Designing a minibinder against Mycoplasmatota dihydrofolate reductase

Target, dihydrofolate reductase from Mycoplasmatota: MIYAIWAMDVNWLIGQDNKLAWHYKEDLAYFKEKTKGKTVLMGDLTYKSLKGYYKDKPFPYGKIYVANLIDTAYDDAECITDVVDFVKNYKDELWIIGGKVIYNLTLPYVDYLLITHVLDIHKGNVYFNHFDLSSYKLVDKKLAPSLIFATYKKEI

Starting binder, 64 residues: DLEDLLEEVESLIDEIKSDSPAAIEAIVIAKRILYKILKGEVEDKEEAMEDARKAIKNLKKFIN

Predicted structure:
Amino acid sequence: MIYAIWAMDVNWLIGQDNKLAWHYKEDLAYFKEKTKGKTVLMGDLTYKSLKGYYKDKPFPYGKIYVANLIDTAYDDAECITDVVDFVKNYKDELWIIGGKVIYNLTLPYVDYLLITHVLDIHKGNVYFNHFDLSSYKLVDKKLAPSLIFATYKKEI
Amino acid sequence: DLEDLLEEVESLIDEIKSDSPAAIEAIVIAKRILYKILKGEVEDKEEAMEDARKAIKNLKKFIN
């Protein structure tokens, strides 16, 4: 099963200059809970951003894959130079954790979307491309102040 | 009027039990319109207020 997890505001804003455009403690806790110990896939810019957040602490993930068109050595991750081929052929549970380019390339192969809907308008410059969420089934919904944690299942 | 609509949407969010993506979309649309009005990001406030009322009416379909 392939999972993707992100947060976006009511205008589908997902970031500001490779950083989150907001700080919601409940969303950070939700993301950590869902991804702890999981096999994850992320882009190089997301990897660098998370390294800035964790500093010298190890990531809380299991196996880590980093998508980069240039074959790059990472101390704690395996580089993937063809992310589409990788995701298409991946046989186990995988969590795609960003960023925008990786989500867009992998979305056709994702079985579950965990989207935090931030019920406000924030300022930023990285917006997700609109796609039709009605083609998915809403299988879980959790409320928090200014947030909806929604789980969508791809219908085949 | 705007504050009343904002409070109404918050109450409706707590009452929605639908498992449809359309219910989430209806919430997002209502919030977007209202927050654009609140932040002064609309060209015609009266038209935007009417759009907000229509969005809230649509949102109410998911309460039952």

All structures and binding changes described here were computed by a prediction model, and none was measured.

Round 1. The binder edits I27Y, in helix 2, and E41N, in a loop, were predicted to weaken binding greatly. In the parent sequence (the best design so far), I27 packed against target L119 and I148, while E41 only grazed target I121. The variant could not be placed reliably on the target. Tyrosine may have been too bulky at 27, but the two effects could not be separated, and neither edit was kept.

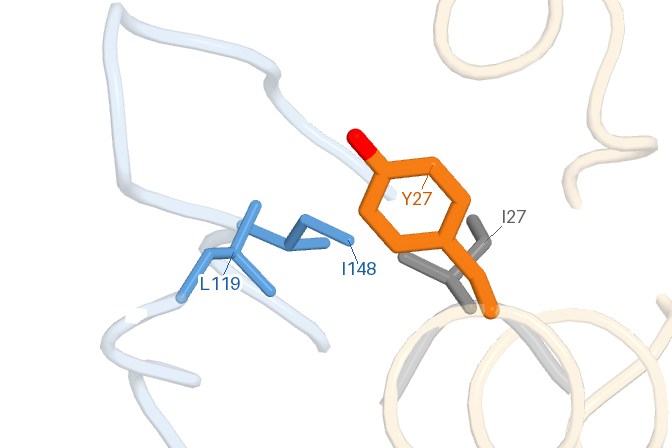
I27Y beside target L119 and I148, with the old side chain gray, the new one orange and the target's residues blue. Throughout, dashed lines are the polar contacts of just the one model drawn; the text counts only contacts that most of the models share.

Round 2. In terms of predicted binding, D14K in helix 1 with D19N in the following loop was an improvement over the parent sequence. Position 14 brushed target L143 before and after. N19 kept a light touch on target L138 and added one on K141. Binder S18 gained a backbone hydrogen bond to that lysine, while binder P21 lost its packing on target S134. Removing two negative charges may have helped the loop settle, though neither edit could be credited alone. Both entered the parent sequence.

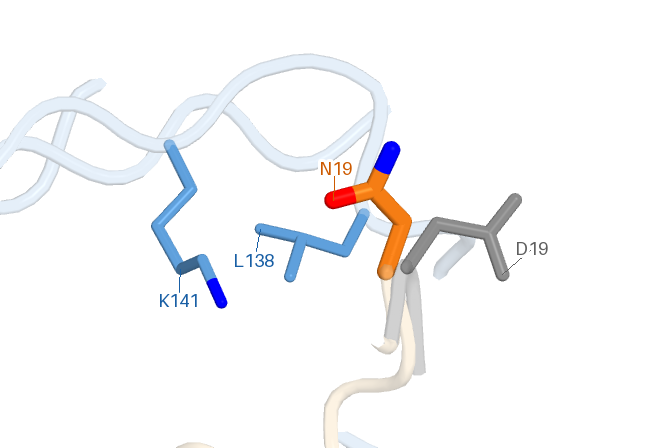
D19N beside target L138 and K141.

Round 3. The edits were K14M and P21L, and the binder's modelled hold on the target became much looser. K14 had scarcely reached target L143, but P21, in helix 2, had rested against target L138 and Y152. No dependable pose emerged for the variant. Proline's compact, rigid ring plausibly suited this spot better than leucine, although K14M may have contributed. Both edits were dropped.

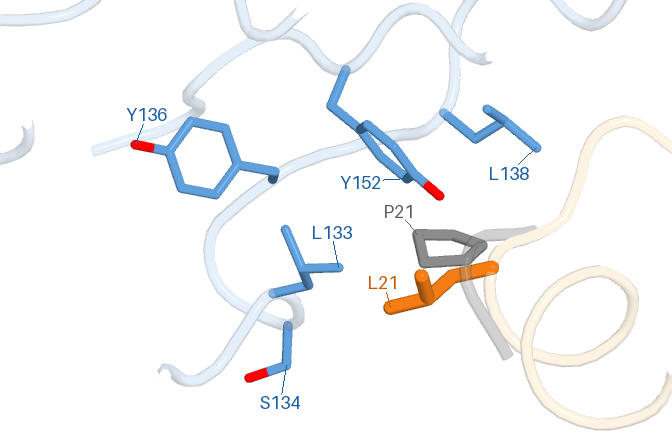
P21L with target L133, S134, Y136, L138 and Y152.

Round 4. As for the loop edits I16V and N19L, the binder ended up binding worse in the prediction. L19 packed against target L138 and K141, which asparagine had only skimmed. However, V16 lost the backbone hydrogen bond that I16 had made to target K141, and binder S18 and I24 also lost their contacts with that lysine. The new hydrophobic packing apparently did not make up for these losses, and the parent sequence stayed.

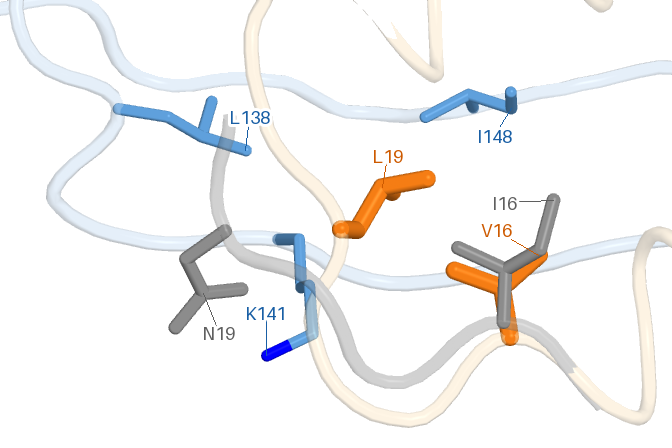
I16V and N19L with target L138, K141 and I148.

Round 5. One would have expected the E41F variant, compared with the parent sequence, to bind far more weakly. The loop glutamate had been in only marginal contact with target I121, yet with phenylalanine the model found no convincing complex. The contacts did not explain this. Since round 1 had also replaced E41 and lost the pose, its charge may have mattered indirectly. E41 was retained.

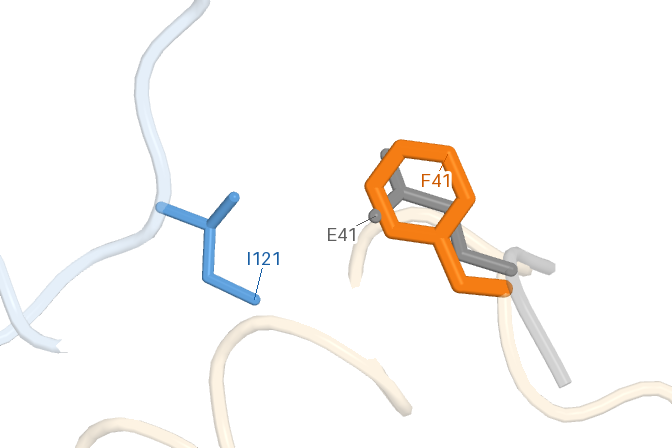
E41F near target I121, with the variant laid onto the earlier design's pose.

Round 6. When S18A and N19D were introduced into the loop, the predicted complex was about as tight as before. A18 lost the hydrogen bond to target K141 and merely brushed that residue and L138, while D19 grazed only L138. This suggested that neither the bond from S18 nor asparagine at 19 was essential to the gain in round 2. The parent sequence was unchanged.

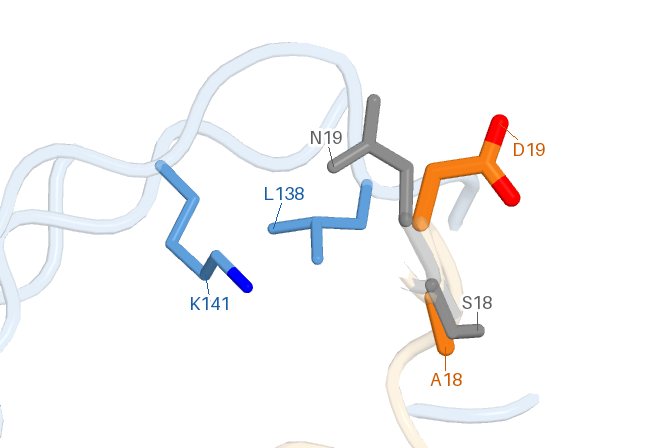
S18A and N19D beside target L138 and K141.

Round 7. In helix 2 of the binder, K31M weakened predicted binding. Methionine packed against target L119 just as lysine had, and binder P21 regained contact with target S134, so no lost contact accounted for the decline. Lysine offers both a hydrocarbon stem for packing and a charged tip that favors water, and the tip may have been useful here. The edit was discarded.

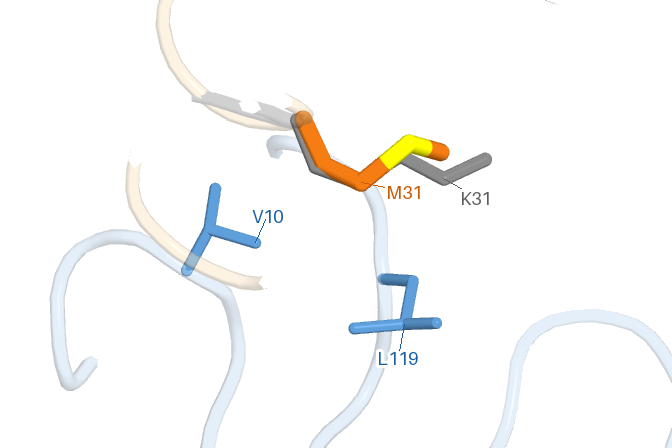
K31M with target V10 and L119.

Round 8. For computed binding, K36F in helix 2 was a large step backward from the parent sequence. K36 had lain against target I121, and the phenylalanine variant had no well-defined pose. A hydrophobic ring can look like a natural partner for isoleucine, but this site may have needed a polar or more flexible side chain. K36 stayed.

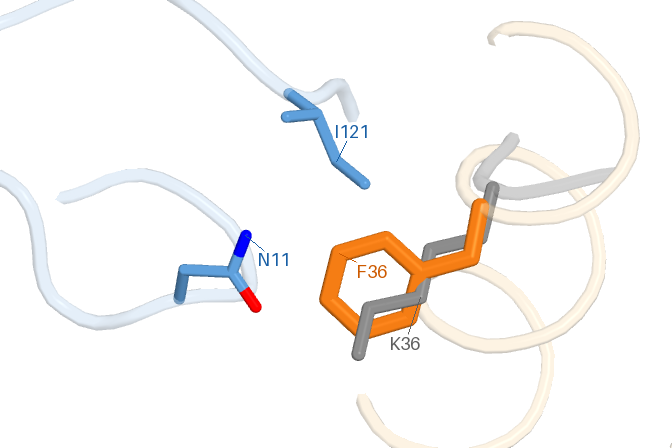
K36F with target N11 and I121.

Round 9. The edit was I24L, in helix 2, and the predicted grip on the target loosened sharply. I24 had nestled among target H117, L138, K141 and I148, and leucine kept all but H117. Binder P21 also lost target Y152, although binder N19 now packed on target L138. Leucine has the same atoms as isoleucine but branches farther from the backbone, so the result pointed to a site that was sensitive to shape. The edit was not kept.

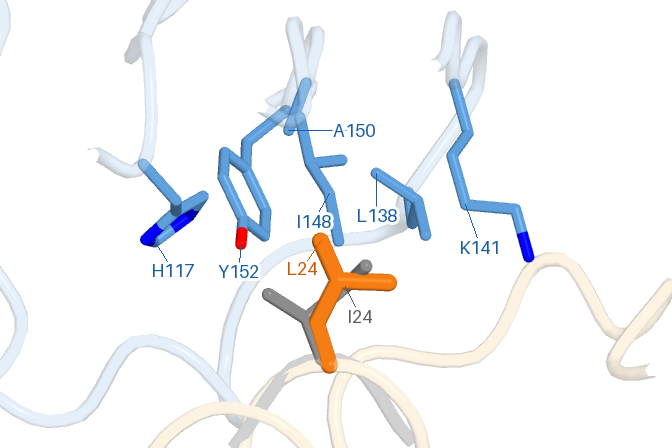
I24L among target H117, L138, K141, I148, A150 and Y152.

Round 10. With N19Q in the loop and R32S in helix 2, the binder was predicted to bind far worse. N19 had been peripheral, whereas R32 had packed on target V10 and N11 and hydrogen-bonded to both, to V10 through the valine's backbone. The variant's placement was uncertain. Serine is too short to reproduce arginine's reach, making R32S the likelier cause, though it was not tested alone. Neither edit was carried forward.

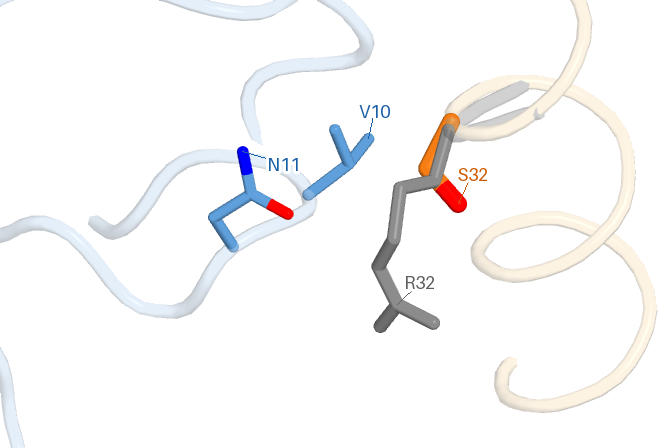
R32S near target V10 and N11, with the variant laid onto the earlier design's pose.

Round 11. The Y35M variant, altered in helix 2, was expected to bind more tightly than the parent sequence. Tyrosine and methionine both packed against target D120 and I121, so the gain came with no new partner. A flexible, unbranched side chain may have fitted this target loop better than a rigid aromatic ring. Y35M joined the parent sequence.

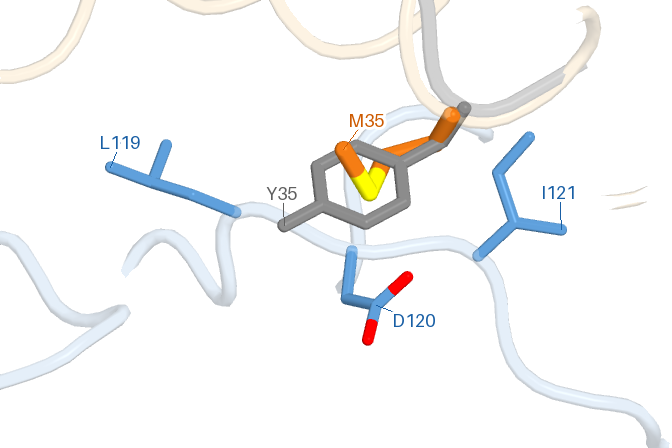
Y35M with target L119, D120 and I121.

Round 12. When I27T and K36H were introduced into helix 2, the modelled complex was weaker. T27 still reached target L119 but lost I148. H36 preserved the packing on target I121, and binder P21 picked up target K137. The smaller, more polar threonine probably covered the hydrophobic patch less well, although histidine could have shared the blame. Both edits were set aside.

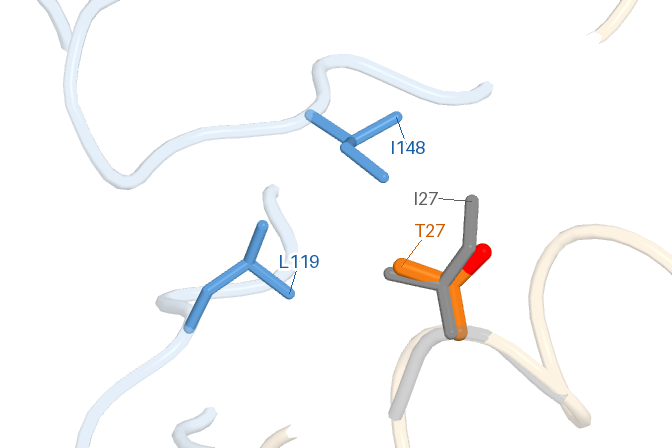
I27T beside target L119 and I148.

Round 13. The loop edit S18N and the helix 2 edit I24R greatly weakened predicted binding. By now S18 only skimmed target L138 and K141, while I24 still lay against both, along with H117 and I148. The model could not dock the variant with confidence. Arginine would have pushed a long, positive side chain into a largely hydrophobic site beside a lysine, a likely but unproven cause. The parent sequence stood.

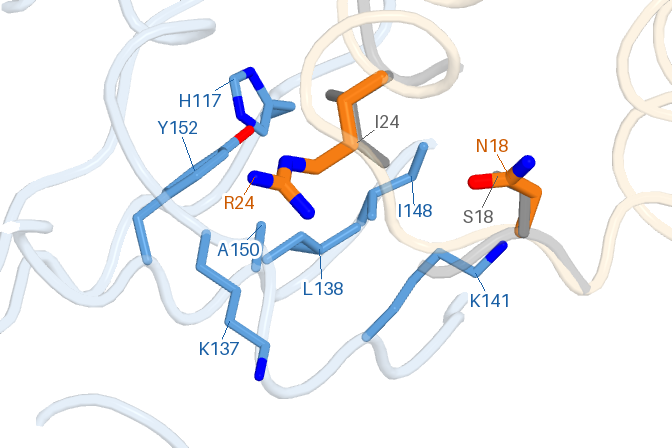
S18N and I24R with target H117, K137, L138, K141, I148, A150 and Y152, the variant laid onto the earlier design's pose.

Round 14. In predicted binding, P21W with K39R, both in helix 2, was a step down from the parent sequence. P21 had packed on target S134, L138 and Y152; tryptophan gave up L138 and added H117 and L133. R39 kept the salt bridge to target D120 but lost lysine's packing on I121. Either loss could have mattered, and the wider reach of tryptophan brought no net benefit in this pair, which was dropped.

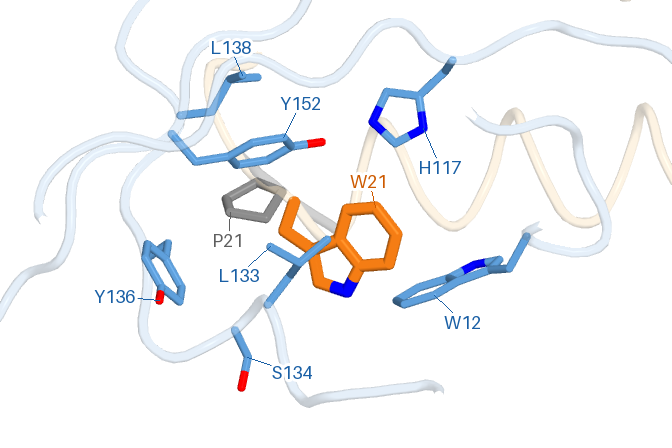
P21W with target W12, H117, L133, S134, Y136, L138 and Y152.

Round 15. The edits were I16E in the loop and I24Q in helix 2, and the computed hold on the target was far looser. The parent's backbone hydrogen bond from I16 to target K141 and its packing around I24 gave way to an unresolved binding mode. Together with the leucine and arginine variants, this suggested that position 24 needed isoleucine's shape as well as its hydrophobicity, though I16E may have added to the damage. Neither edit was kept.

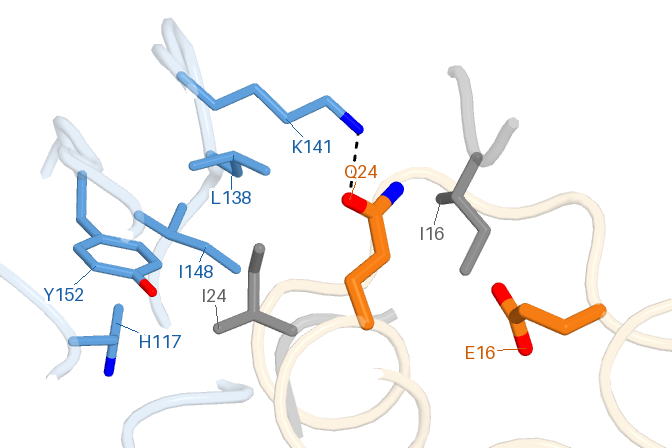
I16E and I24Q with target H117, L138, K141, I148 and Y152.

Round 16. As for P21K and R32L in helix 2, the binder ended up with much worse predicted binding. K21 hydrogen-bonded to the backbone of target L133 and Y136 and packed on Y136 and Y152, but lost proline's contacts with S134 and L138. L32 packed on target V10 and I121, but its nonpolar side chain could not replace arginine's hydrogen bonds to V10 and N11. The new contacts seemed a poor trade for the old, and both edits were discarded.

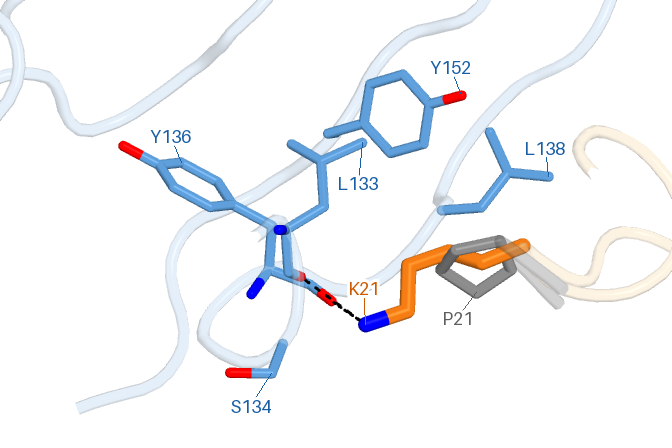
P21K with target L133, S134, Y136, L138 and Y152.

Round 17. One would have expected the variant with S20T in the loop and I29H in helix 2 to bind more tightly than the parent sequence. Position 20 just grazed target L138 in both forms, and position 29 made no lasting contact in either. The contacts left the gain unexplained; an effect on the binder's own conformation was one possibility. Both edits entered the parent sequence.

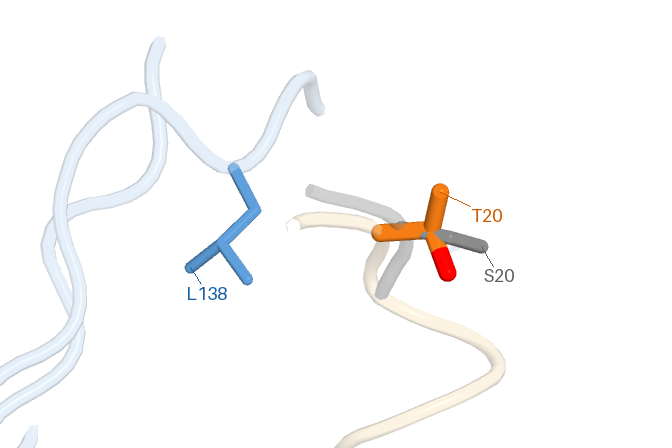
S20T beside target L138.

Round 18. When E47K was introduced into helix 3, the predicted strength of the complex was essentially no different. Neither glutamate nor lysine had a steady contact with the target, which probably explained why a full charge reversal mattered so little. The parent sequence kept E47.

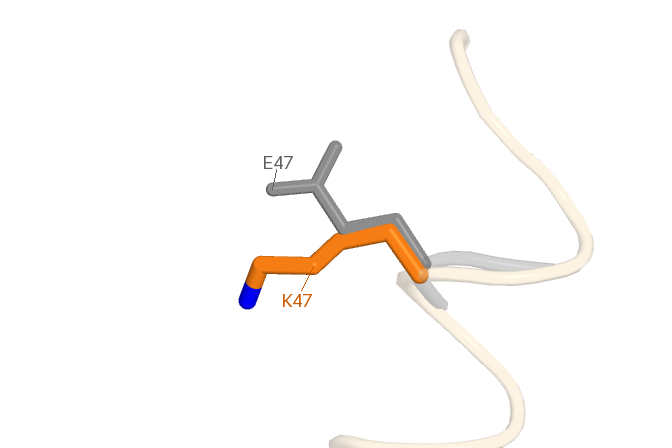
E47K, with no target residue close enough to be drawn.

Round 19. In helix 2 of the binder, A22E with K31S reduced predicted binding. E22 gained packing on target S134 where alanine had no steady contact, and S31 still touched target L119. Elsewhere, binder I13 lost target L143 and binder I16 lost its hydrogen bond to target K141, suggesting that the binder had shifted. The result echoed the cost of replacing K31 in round 7, though A22E may also have been responsible. Neither edit was kept.

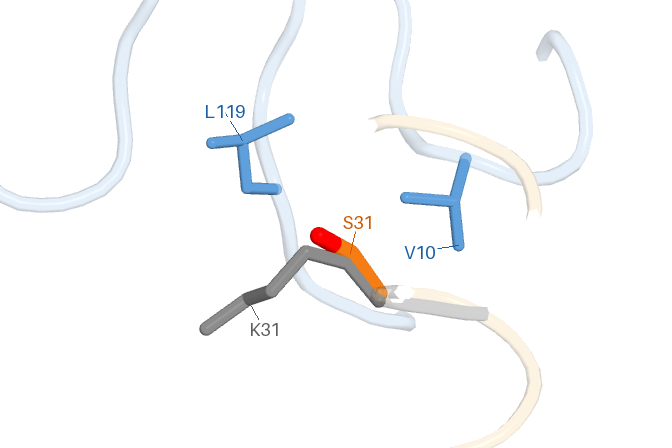
K31S with target V10 and L119.

The best design overall came from round 17 and carried D14K, D19N, S20T, I29H and Y35M. Its interface was modelled with confidence, and it was predicted to bind far better than the starting binder.

Final binder: DLEDLLEEVESLIKEIKSNTPAAIEAIVHAKRILMKILKGEVEDKEEAMEDARKAIKNLKKFIN

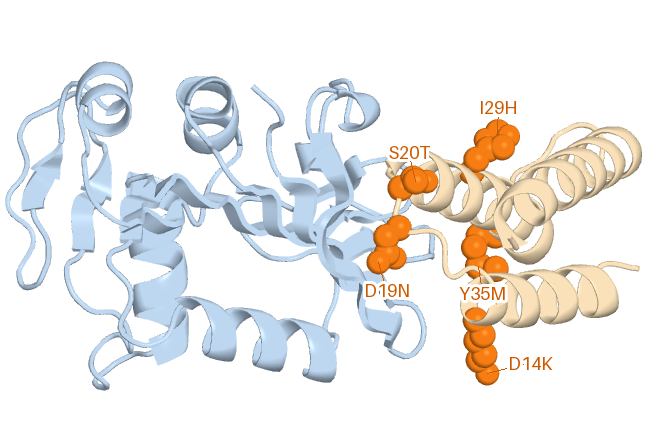
The whole final complex, with the target pale blue, the binder pale orange and the side chains that differ from the start as orange spheres.

Against this target, the predictions favored an interface carried mainly by binder helix 2. Along the target's strands, they favored a compact P21 against L138 and Y152, isoleucine specifically at 24 among H117, L138, K141 and I148, and a medium-sized hydrophobic I27 bridging to L119. Binder I13 on target L143 and the backbone bond from binder I16 to target K141 completed that side.

Along the target's loops, binder V28 packed on V10, and the predictions favored long side chains around it: K31 on L119, R32 hydrogen-bonding to V10 and N11, methionine over tyrosine at 35 against D120 and I121, K36 on I121, and K39 in a salt bridge with D120.

The clearest edits to avoid, each predicted to be harmful alone, were I24L, K31M, K36F and E41F. Replacing I16, P21, I27 or R32 also fared poorly, though always alongside another edit. Overall, the predictions favored preserving this core and making modest changes around it.